Biochemist: The target is a head decoration protein from Apilactobacillus, and the binder is a 66-residue minibinder.

Target sequence: MQFRDILSPDDAILVKEDQAVAFTVAVDDPSAQADTDGNKFIEAGTWLTASTDVLLGDRKQVMTPTTDASKAQGVLLHRANVNNGQVDGALVVAGVINRAMIETATKAKYYSDDQVHNLVKSLPKITVIDR

Starting binder: GVELFFSDGRTIEYEGDDIDVYVLPNSPFFKIADYYFLFDVDNPEEALREITEEEFNELLKEWEAQ

In silico complex, binder last:
């Protein structure tokens, strides 16, 4: 079955009962080092970029973290562990992000008021709120 | 694959690769297998909705003309 109806999604950083679209992409962070437990996490809420437009072009490109709003193509929906190389992740390209549900260090890195302003200007299909 | 989150709380997951995406200036529209969708940024209450093939073809015609 190519198409399933799922009524209870695991999507903590989305505003509950709001609409969103997330595409499957490959994600990695080759410049990062594993933590003390051997994990290499890309946290939910991280902005992702690729060398060309992933949505309109090659969705099989490997996406990596960026803090540059002009390069961001979407937001990672679920934490990804890339300790053994690239994995599939869900890239939110349209929807409403709940900043209040983003992990503290990730929020500080990506979600100051100025950063949010720049993100939504670059990606007008993304909205960020505190709920 | 693609995940669609609707305003009524439903989530639809498609695991295949039969996905075509198009963008008009403010509203992406897309075909997923035999189904058609629009994300209308000007209608925040029901931005993501299923559309008919006829509506999709009209949007596609507009996209081709730009």
């Amino acid at each position: 079955m190519q198409f399933r109806d799922i009524l209870s999604p695991d999507d903590a950083i989305l505003v509950k009962e709001d609409q969103a679209v997330a595409f499957t992409v490959a994600v990695d962070d080759p410049s990062a080092q594993a933590d003390t437990d051997g994990n290499k996490f890309i946290e939910a809420g991280t902005w992702l970029t690729a060398s060309t437009d992933v949505l309109l072009g090659d969705r099989k490109q490997v996406m990596t973290p960026t803090t540059d709003a002009s390069k961001a193509q979407g937001v990672l929906l679920h934490r990804a562990n890339v300790n053994n190389g690239q994995v599939d992740g869900a890239l939110v390209v349209a929807g409403v992000i709940n900043r209040a549900m983003i992990e503290t260090a990730t929020k500080a890195k990506y979600y100051s008021d100025d950063q949010v302003h720049n993100l939504v200007k670059s990606l007008p299909k993304i909205t960020v709120i505190d709920r | 694959g693609v995940e669609l989150f609707f305003s009524d709380g439903r989530t639809i997951e498609y695991e295949g690769d039969d996905i075509d995406v198009y963008v008009l200036p403010n509203s992406p529209f897309f075909k997923i297998a035999d189904y058609y969708f629009l994300f209308d940024v000007d209608n925040p209450e029901e931005a993501l909705r299923e559309i008919t093939e006829e509506e999709f073809n009209e949007l596609l015609k507009e996209w081709e003309a730009q």

Where do they meet?

Structural biologist: Along target strands and neighbouring loops. The binder's first strand pairs with the target backbone at Ala20, Ala22 and Thr24, and its second at Arg4 and Ile6. Its sheet covers target Phe3, Val21 and Phe23. Every structure here, and every gain, loss or tie, is computed rather than measured.

Biochemist: True or false: the binder mutations Y14H and D17E together change binding very little.

Structural biologist: True, as predicted, so the start remains the working design. Binder His14 loses the tyrosine's packing on target Phe3, while binder Glu17 preserves the salt bridge to target Lys60. The pose shifts, and new contacts elsewhere may offset the losses.

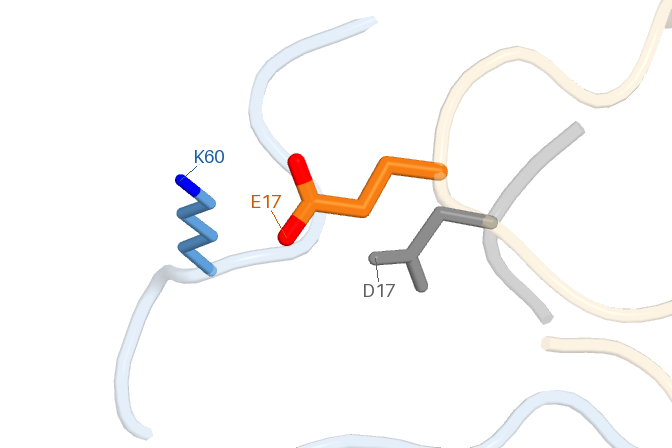
D17E beside target Lys60, with the old side chain gray, the new one orange and target residues blue. In every panel, a dashed line is a polar contact in that particular model; a bond that most other predictions lack is treated as absent in the text.

Biochemist: With Y35R, would the complex be more or less stable?

Structural biologist: Far more stable, by prediction, and this becomes the working design. Like the tyrosine, Arg35 on the binder's fifth strand lies against target Phe3. Binder Val21, Phe30 and Ala33 gain contacts with target Leu56, Phe23 and Phe3, respectively, so the flexible arginine may let the sheet settle more closely.

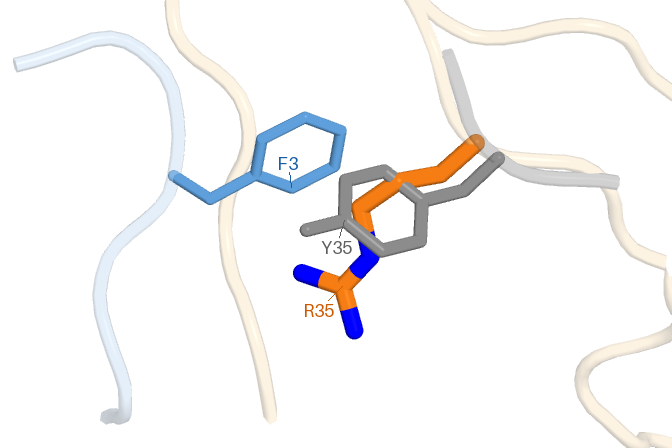
Y35R beside target Phe3.

Biochemist: Predict the effect of F39H on complex formation.

Structural biologist: It is predicted to be strongly disfavoured. Phe39, also on the binder's fifth strand, rests against target Gln19, Val21 and Ala94. The mutant has no reliable pose, but a smaller, more polar ring plausibly suits that largely nonpolar patch poorly.

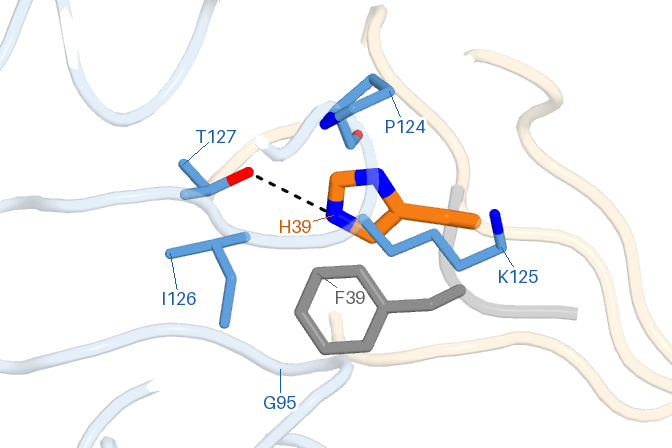
F39H near target Pro124 and Lys125, with the old binder overlaid on the new pose.

Biochemist: Classify F5L with F39D: enhancing, neutral or detrimental for affinity?

Structural biologist: Severely detrimental in the predictions. Binder Phe5 ordinarily touches target Pro9, Asp11, Leu14, Ala20 and Leu77, but the mutant cannot be placed with confidence. Burying a charge in place of binder Phe39 could be costly, though the two effects are not separated.

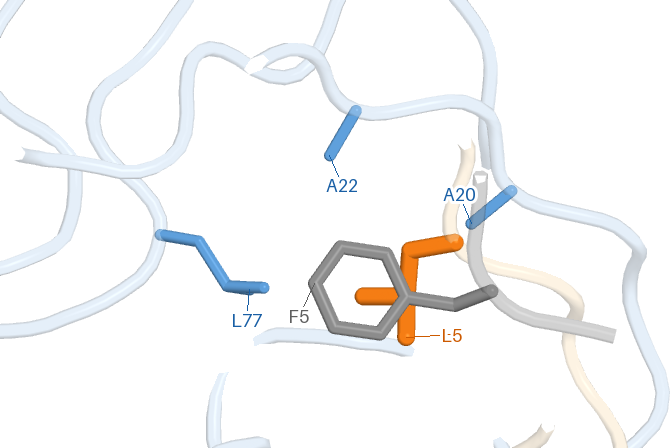
F5L near target Ala20, Ala22 and Leu77, with the old binder overlaid on the new pose.

Biochemist: Does F30V tend to improve or spoil binding?

Structural biologist: It is expected to spoil it badly. Phe30, on the binder's fourth strand, spans target Val21 and Phe23. Valine is hydrophobic but probably too short to bridge them, and the resulting pose is uncertain.

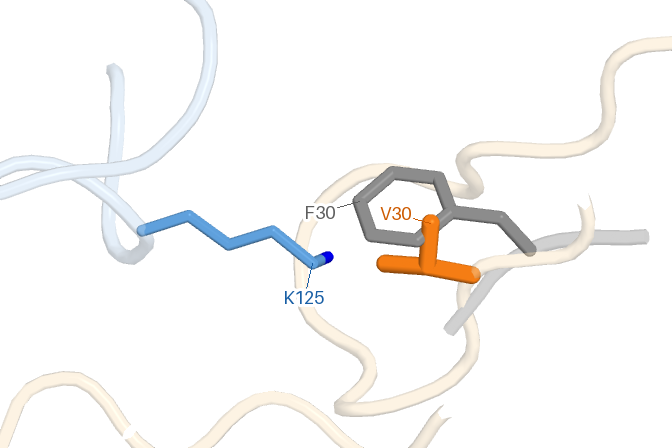
F30V near target Lys125, with the old binder overlaid on the new pose.

Biochemist: Is F39I likely to reinforce the interaction?

Structural biologist: No, the predicted interaction is greatly undermined, with no dependable pose. Isoleucine keeps binder position 39 nonpolar, so the patch around target Val21 and Ala94 seems to need phenylalanine's size or flat shape too.

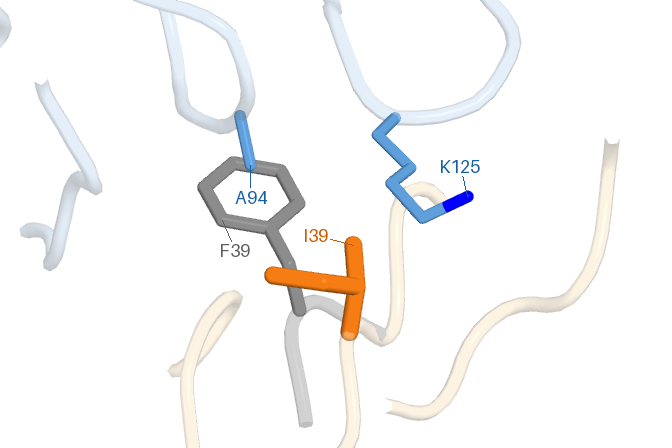
F39I near target Ala94 and Lys125, with the old binder overlaid on the new pose.

Biochemist: True or false: R35F changes binding very little.

Structural biologist: False; predicted binding deteriorates sharply. Binder Phe35 still touches target Phe3 and adds Met1, but binder Glu15 loses its backbone hydrogen bond to target Gln2, and binder Ile19 leaves target Phe23. As with tyrosine, a rigid ring here may hinder the surrounding fit.

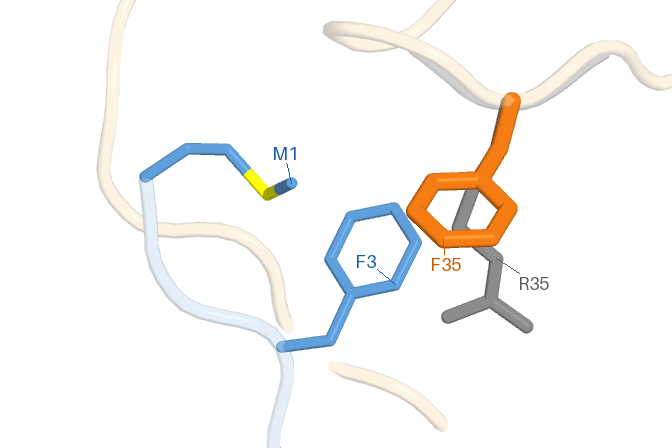
R35F beside target Met1 and Phe3.

Biochemist: Would G16Y with F30W make the complex more or less stable?

Structural biologist: Much less stable, as modelled, and without a trustworthy pose. Gly16, in a binder loop, only grazes target Gln2. Tyrosine might strain that loop, or tryptophan might crowd target Val21 and Phe23; either could be responsible.

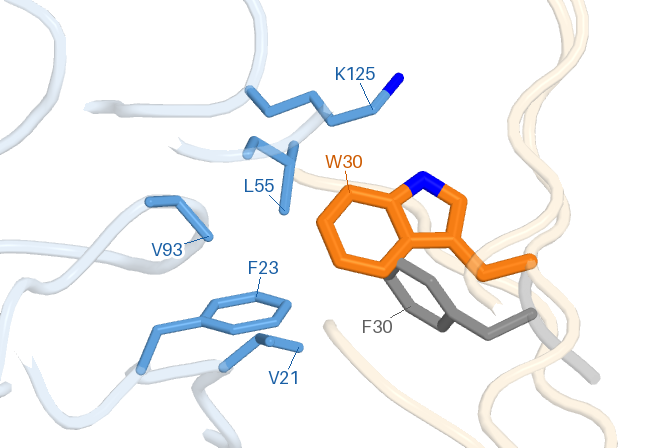
F30W near target Val21, Phe23 and Leu55, with the old binder overlaid on the new pose.

Biochemist: What do you predict for complex formation with F39K?

Structural biologist: It is predicted to be heavily disfavoured, and the binder's placement is unclear. Lysine replaces the ring against target Val21 and Ala94 with a flexible, charged chain. Like histidine, aspartate and isoleucine, it lacks the broad nonpolar face this spot seems to prefer.

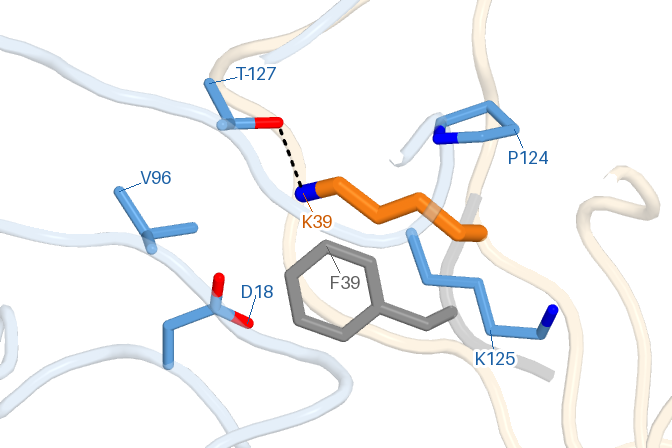
F39K near target Asp18, Val96 and Lys125, with the old binder overlaid on the new pose.

Biochemist: Is R35V enhancing, neutral or detrimental?

Structural biologist: Detrimental to computed affinity. Binder Val35 makes no lasting target contact, apparently being too short to reach target Phe3, and binder Thr11 loses its backbone bond to target Ile6. Arginine may succeed by combining reach with flexibility.

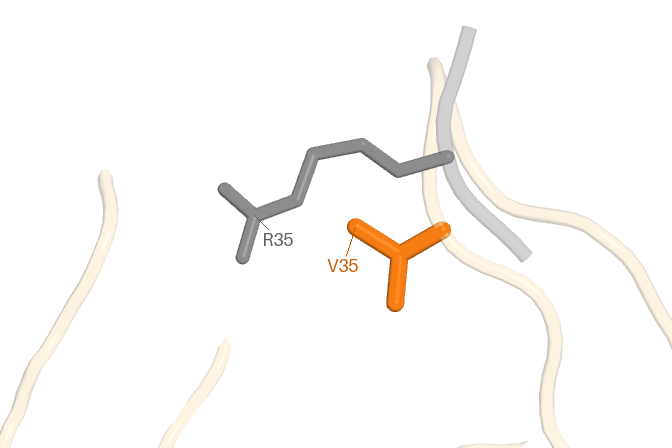
R35V, with the old binder overlaid on the new pose.

Biochemist: Tell me whether F5G improves or spoils binding.

Structural biologist: It seems to do neither in the predictions, so the working design keeps Phe5. Glycine gives up the ring's packing but retains the backbone bond to target Ala20. The pose shifts and binder Glu3 picks up target Ile6, which may compensate. A side chain with many contacts can still be dispensable.

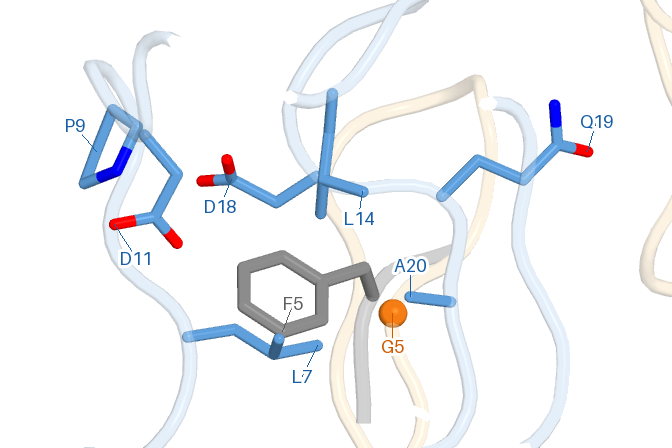
F5G near target Pro9, Asp11, Leu14 and Ala20.

Biochemist: Are V2A and T11V together likely to reinforce the interaction?

Structural biologist: Yes, it is predicted to be reinforced, and both enter the working design. Binder Ala2 still touches target Phe23. Binder Val11 keeps threonine's contacts with target Ile6 and Pro9, offering those nonpolar neighbours a methyl instead of a hydroxyl. Binder Glu3 also gains a hydrogen bond to target His78. Neither mutation can be credited alone.

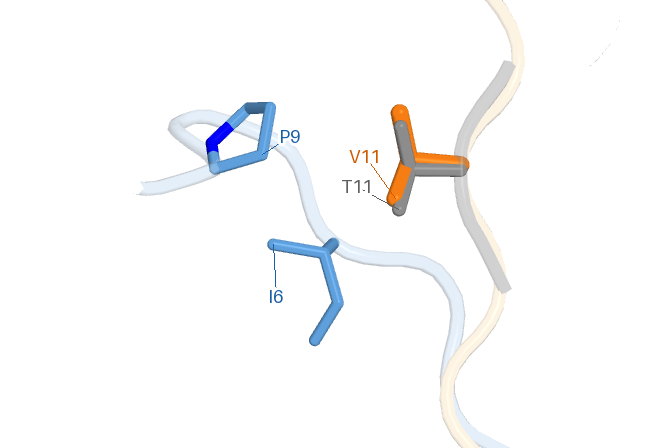
T11V beside target Ile6 and Pro9.

Biochemist: True or false: D17N changes binding very little.

Structural biologist: False; modelled binding falls steeply. Binder Asp17 only brushes target Arg59, and asparagine only brushes Arg59 and Lys60, so local contacts explain little. Losing a negative charge near these basic residues may matter. The pose shifts, breaking hydrogen bonds to target Thr24 and His78.

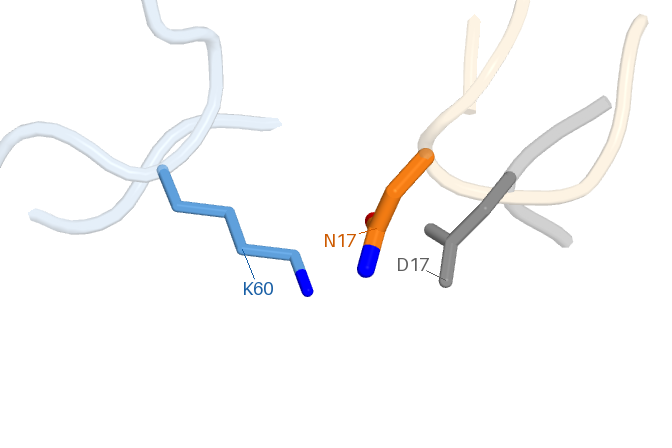
D17N beside target Lys60.

Biochemist: With V21S and V23R, is the complex more or less stable?

Structural biologist: Far less stable, by prediction. These valines on the binder's third strand cover target Phe23, Leu55 and Leu56. In the shifted pose, the serine has no steady partner and the arginine scarcely reaches Leu56. Polar replacements probably suit this greasy surface poorly, though their shares are unknown.

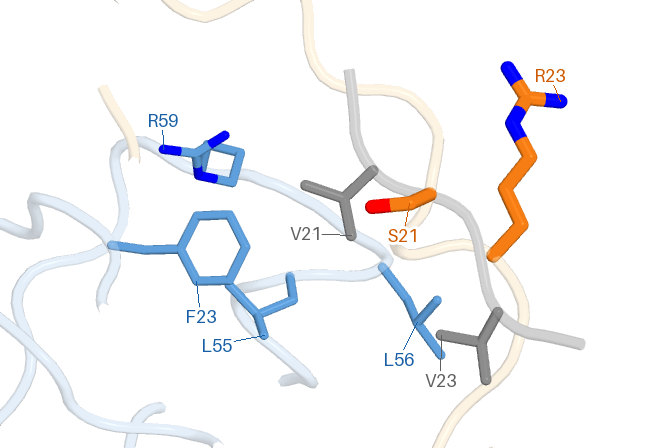
V21S and V23R near target Phe23, Leu55, Leu56 and Arg59.

Biochemist: Predict how P28L affects complex formation.

Structural biologist: It is predicted to be favoured, and Leu28 joins the working design. Like proline, it lies against target Lys125. Binder Leu24 gains a backbone hydrogen bond to that lysine, and binder Val23 and Phe39 reach target Leu55 and Gly95. Removing proline's constraint may let the fourth strand sit better.

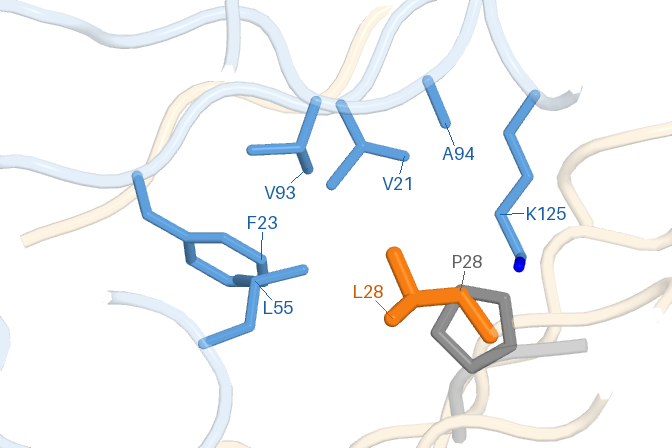
P28L with target Val21, Phe23, Leu55 and Lys125.

Biochemist: How would you classify A2I with V41W?

Structural biologist: Detrimental to predicted affinity. Binder Ile2 adds target Val21, and Trp41, in a binder loop, extends from target Lys125 to Gly95 and Val96. However, binder Glu3 loses target His78, and binder Ile19 loses target Phe23. Extra bulk at either position may disturb the fit elsewhere.

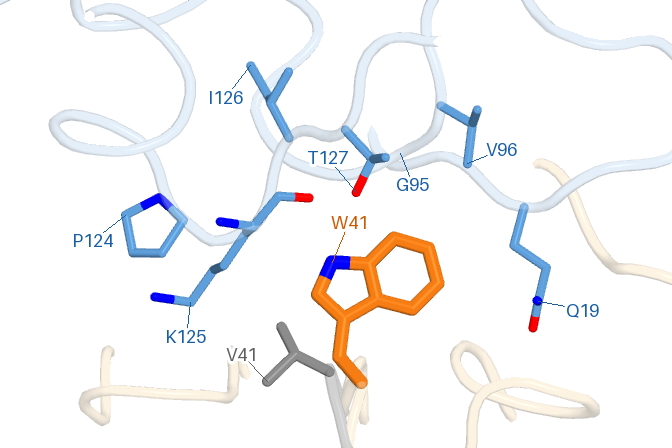
V41W near target Gly95, Val96 and Lys125.

Biochemist: Do E3Y and E13D together improve or spoil binding?

Structural biologist: They are expected to spoil it. Both keep their backbone pairing, but binder Tyr3 trades the hydrogen bond with target His78 for packing on Ala90. Binder Asp13 loses the salt bridge to target Arg4 and contact with Ile6, probably through its shorter reach. Either loss could account for the decline.

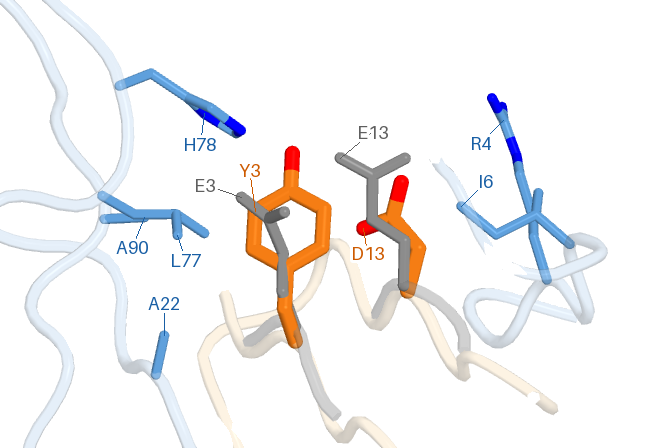
E3Y and E13D near target Arg4, Ile6, His78 and Ala90.

Biochemist: Which design is best overall?

Structural biologist: The one carrying V2A, T11V, P28L and Y35R. It has a confidently modelled interface and is predicted to bind far better than the start.

Its sequence: GAELFFSDGRVIEYEGDDIDVYVLPNSLFFKIADRYFLFDVDNPEEALREITEEEFNELLKEWEAQ

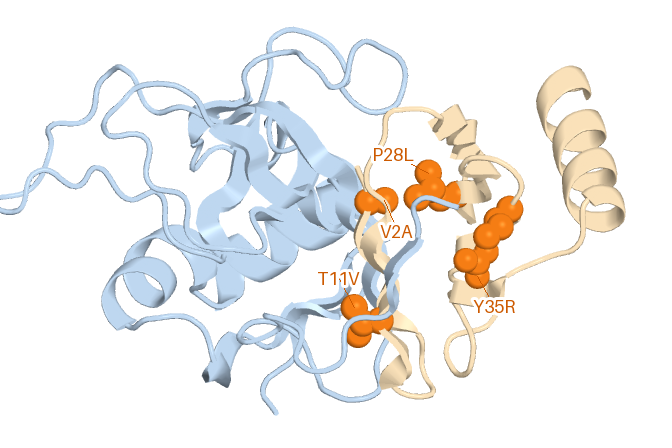
The final complex, with the target pale blue, the binder pale orange and side chains that differ from the start as orange spheres.

Biochemist: What does this target want from a binder?

Structural biologist: The predictions favour two binder strands paired with the target backbone, beside a hydrophobic centre. There, binder Phe30 and Phe39 cover target Val21, Phe23 and Ala94, supported by binder valines 21 and 23. They favour arginine at binder position 35 against target Phe3, leucine at 28 against target Lys125, and binder Ala2 with Val11 as a pair. Around the edge, they support keeping binder Glu3 and Glu13 for target His78 and Arg4, and an acidic residue at binder position 17.

They argue against replacing either central phenylalanine, putting an aromatic ring or valine at 35, making both third-strand valines polar, or enlarging positions 2 and 41 together.